Engineer: The target is UPF0102 protein DWV34_11015, from the Terrabacteria group, possibly one domain of it. The binder is an antibody Fv, a VH and VL pair, with each chain numbered straight through from its first residue.

Target sequence: MKNHRKTGMEKEETACRFLLTQGYEVIERNFYSRYGEIDIIARDGQYLVFAEVKYRRSTAFGYPGEAVDRRKQQKIHKTAEYYLFCRGMFDRPARFDVVEIIGKKIRVIKNAF

Starting binder, VH and VL: VH: QVQLVQSGAEVKKPGSSVKVSCKASGGSIRGNQISWVRQAPGQGLEWMGWIITTLGRTNYAQKFQGRVIITADESSNTAYMELNSLKSEDTAVYYCAKLWYIKDYSKGSNSLIYKEIWGQGTMVTVSS VL: DIVLTQTPLSLPVSLGDQASISCRSSQSVVFINGDTYFHWYLQKPGQSPKLLIYKVSNRASGVPDRFSGSGSGTDFTLKISRVEAEDLGVYFCSQPDEDLVTTFGAGTKLELK

Co-folded model of the target and the binder:
């Protein structure tokens, strides 16, 4: 049995390296609260970015709007509240990005949700 | 030197609404946590809720859920607290407070100084 | 919701005395980051509350070092090593619960004998 956690960690590592090439500064990974988890917390210029990593196996693309479902968005938003409370990064605008990995192709969807 | 200046005192009738403003100067409301706290005459402090302006998200005390609306308008650098369906027991001084961090270079790169300032308060009197 | 019980409710002192104010929380709340968000405020007559101590023991900017905070779990203490006239007023403790709902204690009036 392959450990799904190890596979997820490999995709997150790939996402982090890609964000660095795009000029992001990664602050923290796998921040969790009792509500859920945020995969990557980063800085992009003046923005504090909360990024969700999504993996798709095939070159067949999902439909527009399938990036992060509403329930997952709610969990990420509540976890971001908790993050700001615990870390005190209140003086920066925030943004929620998606790092999409489709096969070997990676892209960042800024302000995805 | 951030300052919070609140709107003036108001006299309201039961059943009406009040909207108190809290304007920041010397700093931005953007990226800030703004809390609202009230104090009835001769009483202690009662937390009403907060907004995290970075996220546009609010949290309200259960007692005020459904009656309070906390908002922020970054273009005017102003936060608002609206309290609906006023009762005589809502007579109080209403405070806004801003919370933020600054970097403490005297203690190393990872040190943060916590800052919190309060507005001057807004007296709201609810009487017939 | 957390209940904060302050003792005493009134503390008469002479200038130069040491003063000690207790606050007991109905819940022990330690956030995932290991922090306890327990704060102390002073409200002087006719003024807004002002932050004195944040996160149990950290003095806010401009607060004299005669003020100290301590505690853990459910028991917290504010001490003033030598009371000055400017220290007179009402002291409040505060703490959020795990849902970030904040509670204040009833207050302790520090007043001259």
């Amino acid at each position: 049995m392959k450990n799904h956690r190890k596979t997820g960690m490999e995709k997150e590592e790939t996402a982090c390296r890609f964000l660095l090439t795009q000029g992001y500064e990664v602050i923290e990974r796998n921040f969790y609260s009792r509500y859920g988890e945020i995969d990557i917390i980063a800085r992009d210029g003046q923005y504090l970015v909360f990024a969700e990593v999504k993996y798709r196996r095939s070159t067949a693309f999902g439909y527009p709007g399938e990036a992060v479902d509403r329930r997952k968005q709610q969990k990420i938003h509540k976890t971001a509240e908790y993050y700001l409370f615990c870390r005190g990064m209140f003086d920066r605008p925030a943004r929620f990005d998606v790092v999409e990995i489709i096969g070997k192709k990676i892209r960042v969807i800024k302000n995805a949700f | 030197q951030v300052q919070l200046v609140q709107s003036g005192a108001e006299v309201k009738k039961p059943g009406s609404s009040v909207k108190v403003s809290c304007k920041a100067s010397g700093g931005s409301i953007r990226g800030n946590q703004i809390s609202w706290v009230r104090q009835a005459p001769g009483q202690g402090l009662e937390w009403m809720g907060w907004i995290i302006t970075t996220l546009g998200r609010t949290n309200y005390a259960q007692k005020f859920q459904g009656r309070v609306i906390i908002t922020a308008d970054e273009s005017s650098n102003t936060a608002y607290m609206e309290l609906n369906s006023l009762k005589s027991e809502d007579t109080a001084v209403y405070y806004c407070a801003k919370l933020w961090y600054i970097k403490d270079y005297s203690k190393g790169s990872n040190s943060l100084i916590y800052k919190e300032i309060w507005g001057q308060g807004t007296m709201v009197t609810v009487s017939s | 919701d957390i209940v904060l019980t302050q003792t005493p409710l009134s503390l008469p002192v002479s200038l130069g005395d040491q003063a000690s104010i207790s606050c007991r929380s109905s819940q022990s709340v330690v956030f995932i980051n290991g922090d306890t968000y327990f704060h102390w405020y002073l409200q002087k007559p006719g003024q807004s509350p002002k932050l004195l101590i944040y996160k149990v023991s950290n003095r806010a900017s401009g607060v004299p070092d005669r003020f100290s905070g301590s505690g853990s779990g459910t028991d917290f203490t504010l001490k003033i090593s030598r009371v000055e006239a400017e220290d007179l007023g009402v002291y409040f403790c505060s703490q959020p619960d795990e849902d970030l709902v904040t509670t204040f204690g009833a207050g302790t009036k520090l007043e001259l004998k």

How does this starting design sit?

Analyst: Every structure here, and every verdict of better, worse or unchanged, is a computed estimate, not a measurement. In the model, VH covers a target helix and the loop after it. Arg57 in CDR-H2 pairs its charge with target Glu81, Leu55 nestles among target Ala80, Glu81, Leu84 and Phe96, and Tyr101 in CDR-H3 lies against target Gly88 and Phe90. VL takes the other side: Phe31 in CDR-L1 meets target Tyr82, Phe85 and Cys86, while Glu98 and Asp99 in CDR-L3 both form salt bridges with target Arg34. This design is the first reference.

Engineer: Start with CDR-L1. If the reference acquires VL Ile32 to Asp, which way does binding move?

Analyst: Downward, by prediction, so the reference stays. Ile32 rests on target Tyr32, Ser33 and Tyr82, and its backbone hydrogen-bonds to Tyr82. The model can't place Asp32 with confidence. A likely reason is that a charged side chain is a poor substitute for a greasy one beside two tyrosine rings.

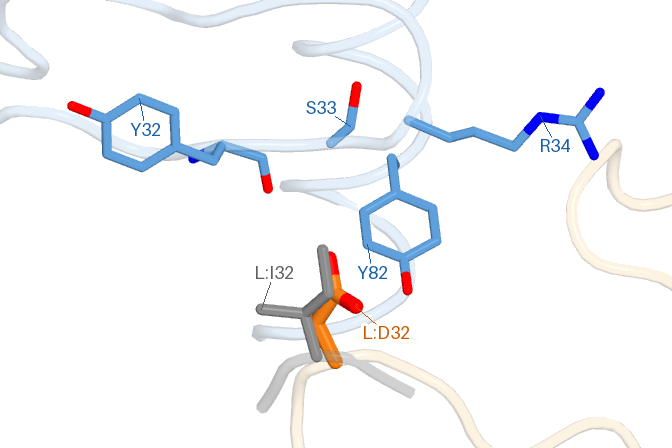
Close-up of VL Ile32 to Asp, with the old side chain in gray, the new one in orange and target residues Tyr32, Ser33, Arg34 and Tyr82 in blue. Here and below, any dashes link polar atoms that lie close in one sampled model; the text goes by what most predictions agree on, which may be fewer bonds.

Engineer: Next, CDR-L3. Does VL Asp99 to Gln favour binding or disfavour it?

Analyst: It disfavours it, and the predicted drop is large. The reference is unchanged. Asp99 forms a salt bridge with target Arg34 and a hydrogen bond with target Tyr35. Gln99 has no confident placement. Gln is polar but neutral, so the salt bridge can't survive, which probably accounts for part of the loss.

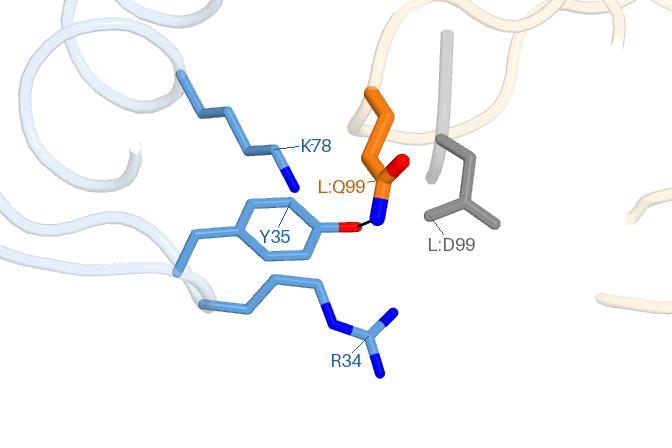
Close-up of VL Asp99 to Gln, with target residues Arg34, Tyr35 and Lys78.

Engineer: Over to CDR-H1. Would the VH Gly31 to Arg variant bind more weakly than the reference, or more strongly?

Analyst: More weakly, according to the prediction, and Gly31 stays. Gly31 has no side chain; its contact is a backbone-to-backbone hydrogen bond with target Phe90. The position of Arg31 is uncertain in the model. Perhaps so large a side chain is hard to fit where the backbone itself sits against the target.

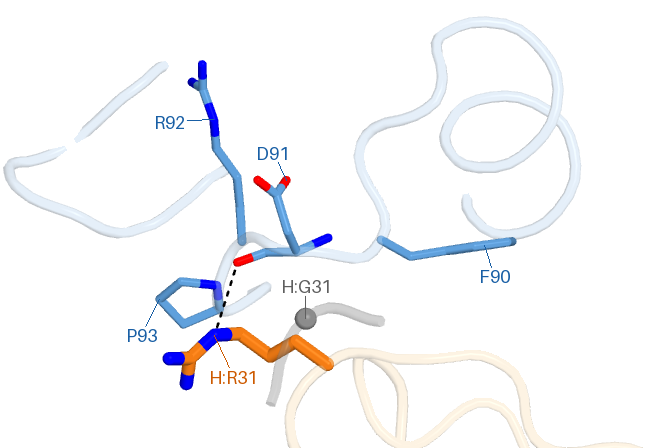
Close-up of VH Gly31 to Arg, with target residues Phe90, Asp91, Arg92 and Pro93.

Engineer: Back to VL position 99. Could Asp99 to Phe give the binder a tighter hold?

Analyst: No, a looser hold is predicted, and Asp99 remains. The contacts at stake are again the salt bridge with target Arg34 and the hydrogen bond with target Tyr35, and Phe99 isn't confidently placed. Phe, like Gln, carries no charge to pair with Arg34. The contacts don't show why Gln is predicted to cost more than Phe.

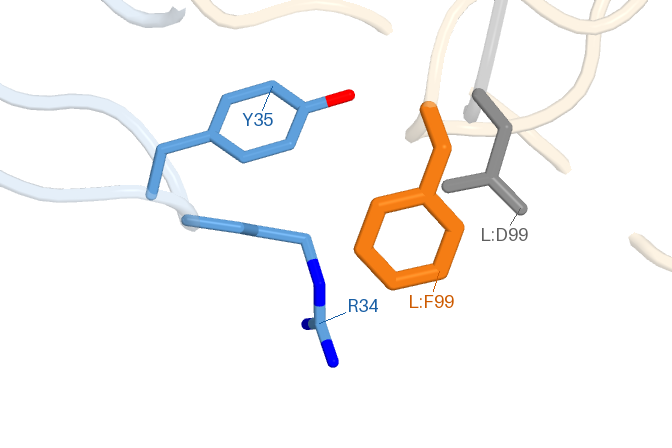
Close-up of VL Asp99 to Phe, with target residues Arg34 and Tyr35.

Engineer: Now CDR-H3. Suppose the claim is that VH Leu112 to Tyr would impair recognition. True?

Analyst: Not true; recognition is predicted to improve, so Tyr112 joins the reference. The contacts don't explain it well. Leu112 only grazes target Arg87, and Tyr112 makes no lasting contact of its own. Elsewhere, VL Tyr37 gains packing on target Cys86, while VH Tyr101 loses its packing on target Phe90.

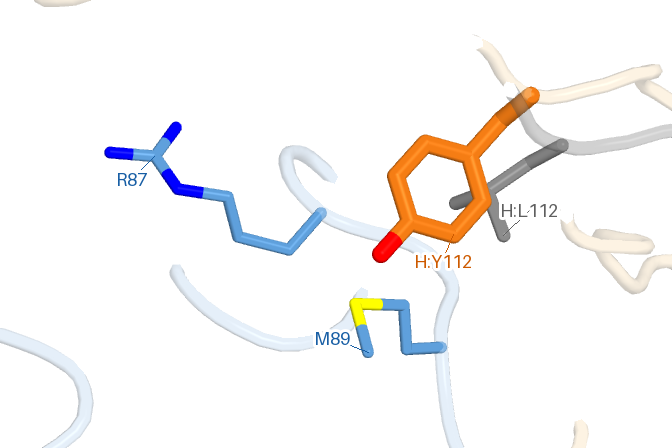
Close-up of VH Leu112 to Tyr, with target residues Arg87 and Met89.

Engineer: With Tyr112 in the reference, VH Tyr101 lies against target Arg87 and Gly88. If it becomes Arg, which direction does binding move?

Analyst: Downward, and far, in the prediction; Tyr101 is kept. The model gives Arg101 no reliable position. The change swaps an aromatic ring for a positive charge near target Arg87, itself positive, so repulsion may contribute.

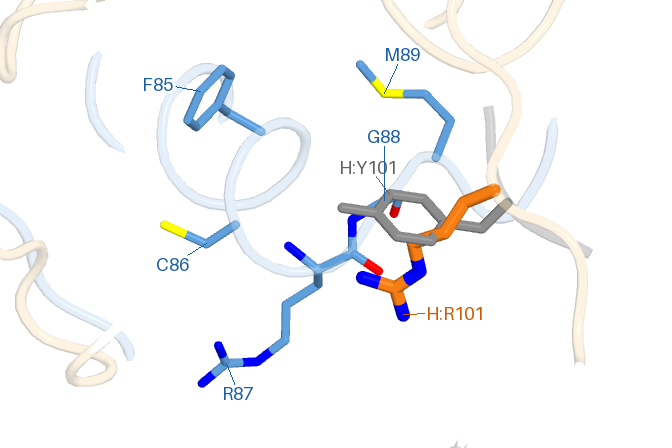
Close-up of VH Tyr101 to Arg, with target residues Phe85, Cys86, Arg87, Gly88 and Met89.

Engineer: Does VH Tyr112 to Trp favour binding or disfavour it?

Analyst: It disfavours it, by prediction, and Tyr112 stays in the reference. Yet Trp112 packs on target Arg87, where Tyr112 has no steady contact. The listed contacts therefore don't account for the result, and a new contact alone is no guarantee of a better design.

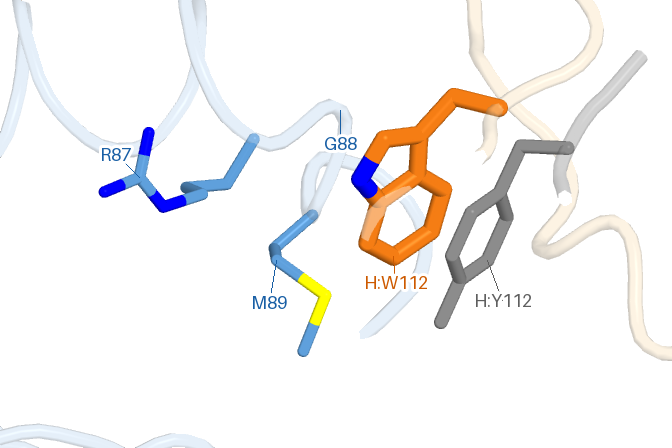
Close-up of VH Tyr112 to Trp, with target residues Arg87, Gly88 and Met89.

Engineer: Would the VL Glu98 to Arg variant bind more weakly than the reference, or more strongly?

Analyst: Much more weakly, the prediction says, so Glu98 stays. Glu98 packs on target Arg34 and forms a salt bridge with it. Arg98 has no confident placement. The change turns an attraction into a meeting of two positive charges, the likely source of the trouble.

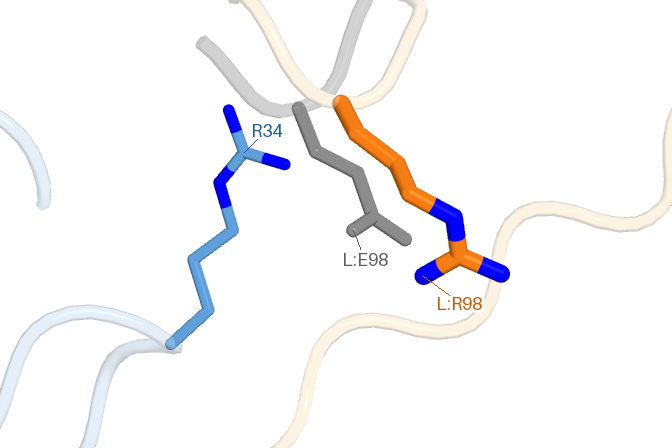
Close-up of VL Glu98 to Arg, with target residue Arg34.

Engineer: Could VH Tyr112 to Asp give a tighter hold?

Analyst: No, the predicted hold is looser, and Tyr112 is retained. Asp112, like Tyr112, has no steady contact with the target. The differences lie elsewhere. VH gains packing from Ile52 on target Phe90 and from Thr54 on target Arg92, plus a hydrogen bond from Arg57 to target His77. VL loses Ile32's packing on target Ser33, and Tyr37 loses both its packing on target Cys86 and its hydrogen bond to that residue's backbone. The VL losses may outweigh the VH gains, but the contacts don't settle it.

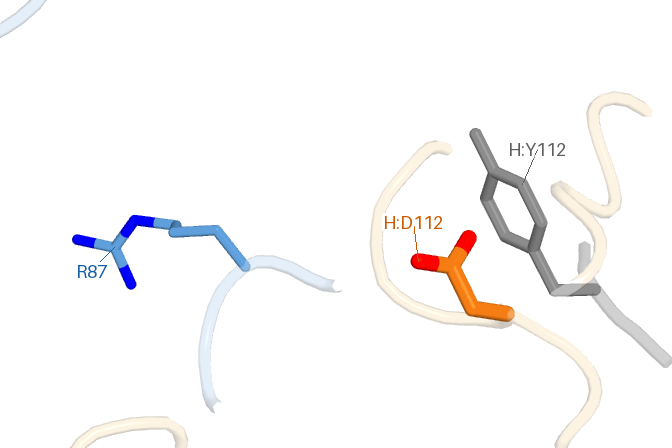
Close-up of VH Tyr112 to Asp, the old binder laid onto the new pose, with target residue Arg87.

Engineer: Another claim: VH Gly31 to Gln would impair recognition. True?

Analyst: True, recognition is predicted to be impaired, and the reference keeps Gly31. In the current reference, Gly31 makes only slight contact with target residues 89 to 92. Gln31 packs on target Asp91, and VL Ile32 gains packing on target Tyr82, yet the design still ranks worse. As with Arg31, the added bulk may be the problem, though the contacts don't show it.

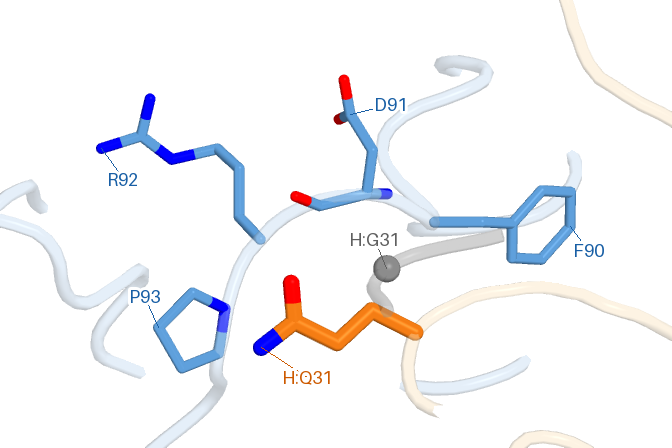
Close-up of VH Gly31 to Gln, with target residues Phe90, Asp91, Arg92 and Pro93.

Engineer: If the reference acquires VH Tyr101 to Gly, which way does binding move?

Analyst: Downward, as predicted, so Tyr101 stays. Its packing on target Arg87 and Gly88 gives way to a backbone-to-backbone hydrogen bond between Gly101 and Arg87. VH Tyr114 gains a hydrogen bond to the backbone of target Cys86, while VL Tyr37 loses one there. The missing aromatic side chain is the probable cost.

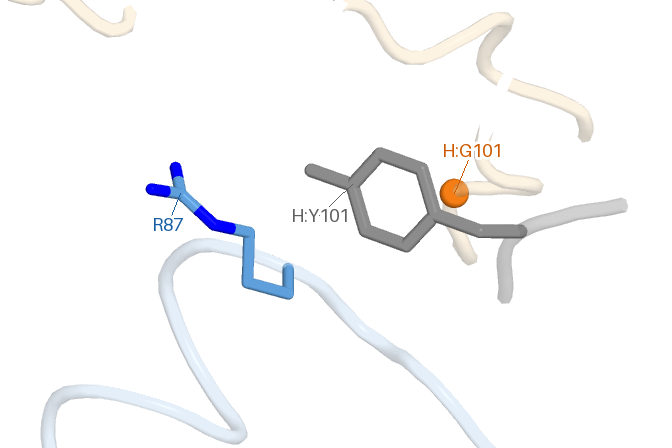
Close-up of VH Tyr101 to Gly, the old binder laid onto the new pose, with target residue Arg87.

Engineer: In CDR-H1 again, does VH Gln33 to Leu favour binding or disfavour it?

Analyst: It favours it, in the prediction, and Leu33 enters the reference beside Tyr112. Gln33 just brushes target Phe85, whereas Leu33 packs on target Met89, a sensible match of two nonpolar side chains. Tyr112 also gains a hydrogen bond to the backbone of target Arg87. In exchange, VH Trp50 loses its packing on target Glu81, and VL Ile32 its packing on target Ser33.

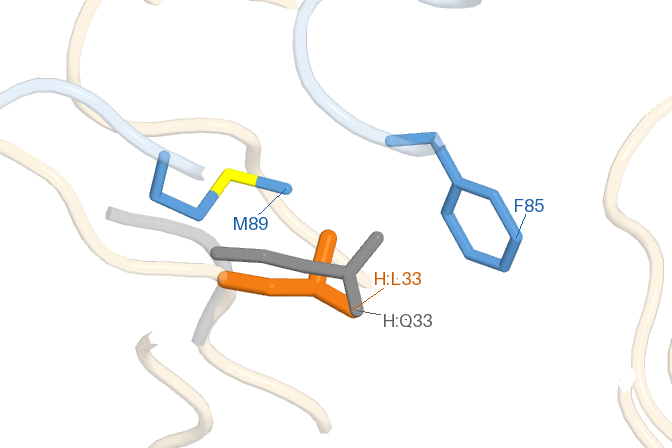
Close-up of VH Gln33 to Leu, with target residues Phe85 and Met89.

Engineer: Would VH Leu33 to Pro make the binder weaker than this reference, or stronger?

Analyst: Much weaker, by prediction; Leu33 stays. Pro33 has no steady contact, so the packing on target Met89 goes. Tyr112 also loses its packing on target Arg87 and its hydrogen bond to that backbone, while VL Leu100 gains packing on target Glu81. Proline's smaller, more rigid side chain probably can't replace leucine's reach.

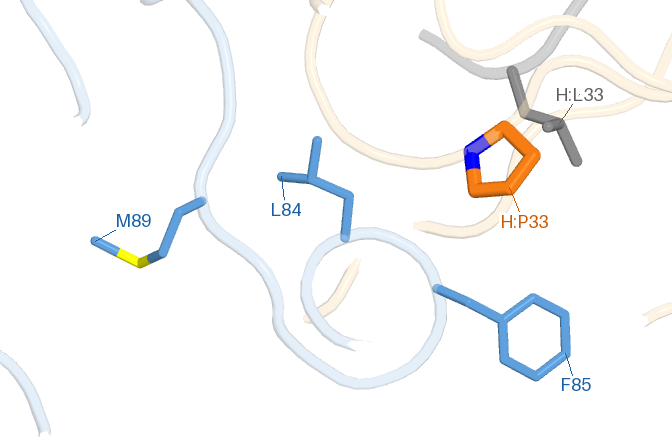
Close-up of VH Leu33 to Pro, with target residues Leu84, Phe85 and Met89.

Engineer: And CDR-H2: could VH Leu55 to Val tighten the hold?

Analyst: No, a much looser hold is predicted, and Leu55 remains. Leu55 packs on target Ala80, Glu81, Leu84 and Phe96; Val55 keeps only Leu84 and Phe96. Tyr112 again loses its contacts with target Arg87. Val is nonpolar too, but shorter, so lost reach is the likely reason.

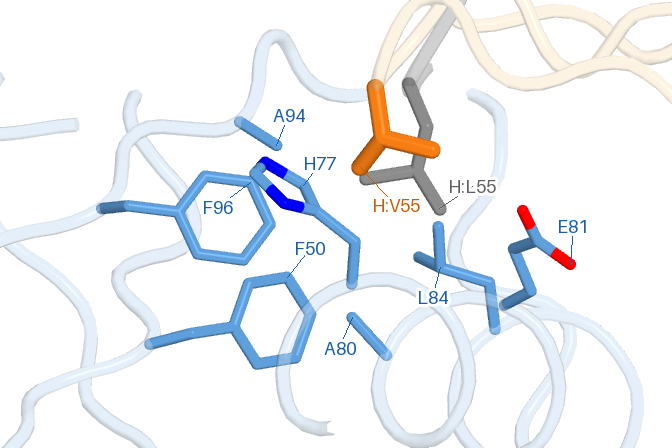
Close-up of VH Leu55 to Val, with target residues Phe50, His77, Ala80, Glu81, Leu84, Ala94 and Phe96.

Engineer: Which design stands at the end?

Analyst: The reference with two VH changes, Leu112 to Tyr and Gln33 to Leu. It is predicted to be far better than the starting design, with moderate confidence in its modelled interface. Whether it really binds is unknown.

Final binder, VH and VL: VH: QVQLVQSGAEVKKPGSSVKVSCKASGGSIRGNLISWVRQAPGQGLEWMGWIITTLGRTNYAQKFQGRVIITADESSNTAYMELNSLKSEDTAVYYCAKLWYIKDYSKGSNSYIYKEIWGQGTMVTVSS VL: DIVLTQTPLSLPVSLGDQASISCRSSQSVVFINGDTYFHWYLQKPGQSPKLLIYKVSNRASGVPDRFSGSGSGTDFTLKISRVEAEDLGVYFCSQPDEDLVTTFGAGTKLELK

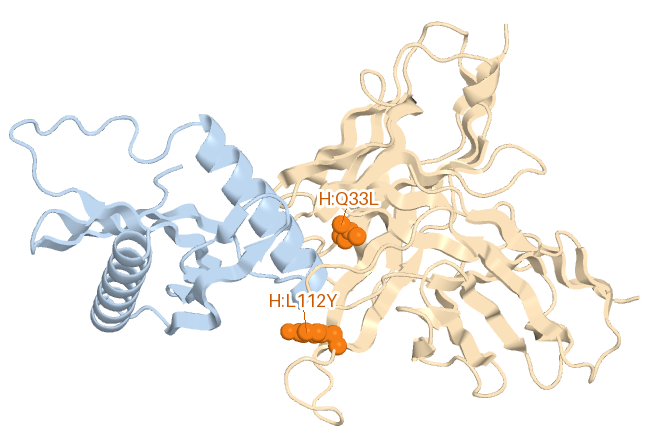
The whole final complex, target in pale blue and binder in pale orange, with the side chains that differ from the start as orange spheres.

Engineer: So what does this target want from a binder?

Analyst: The predictions favor acidic side chains at VL 98 and 99, facing target Arg34; neutral replacements at 99 and a positive one at 98 all rank worse. They favor nonpolar side chains at VL 32, where Asp ranks worse, and at VH 55 and 33, where leucine's size seems to matter: Val at 55 and Pro at 33 both fall far behind. In CDR-H3, tyrosine is preferred at 101 over Arg or Gly, and at 112 over Leu, Trp or Asp, though the contacts explain 112 poorly. Glycine is preferred at VH 31 over Arg or Gln. VH Arg57 and VL Phe31 also look important in the model, the first pairing with target Glu81 and the second packing on target Tyr82, Phe85 and Cys86, but no round tests them. What the predictions advise against is positive charge near target Arg34 or Arg87, large side chains at VH 31, and trimming the leucines that fill the nonpolar patches.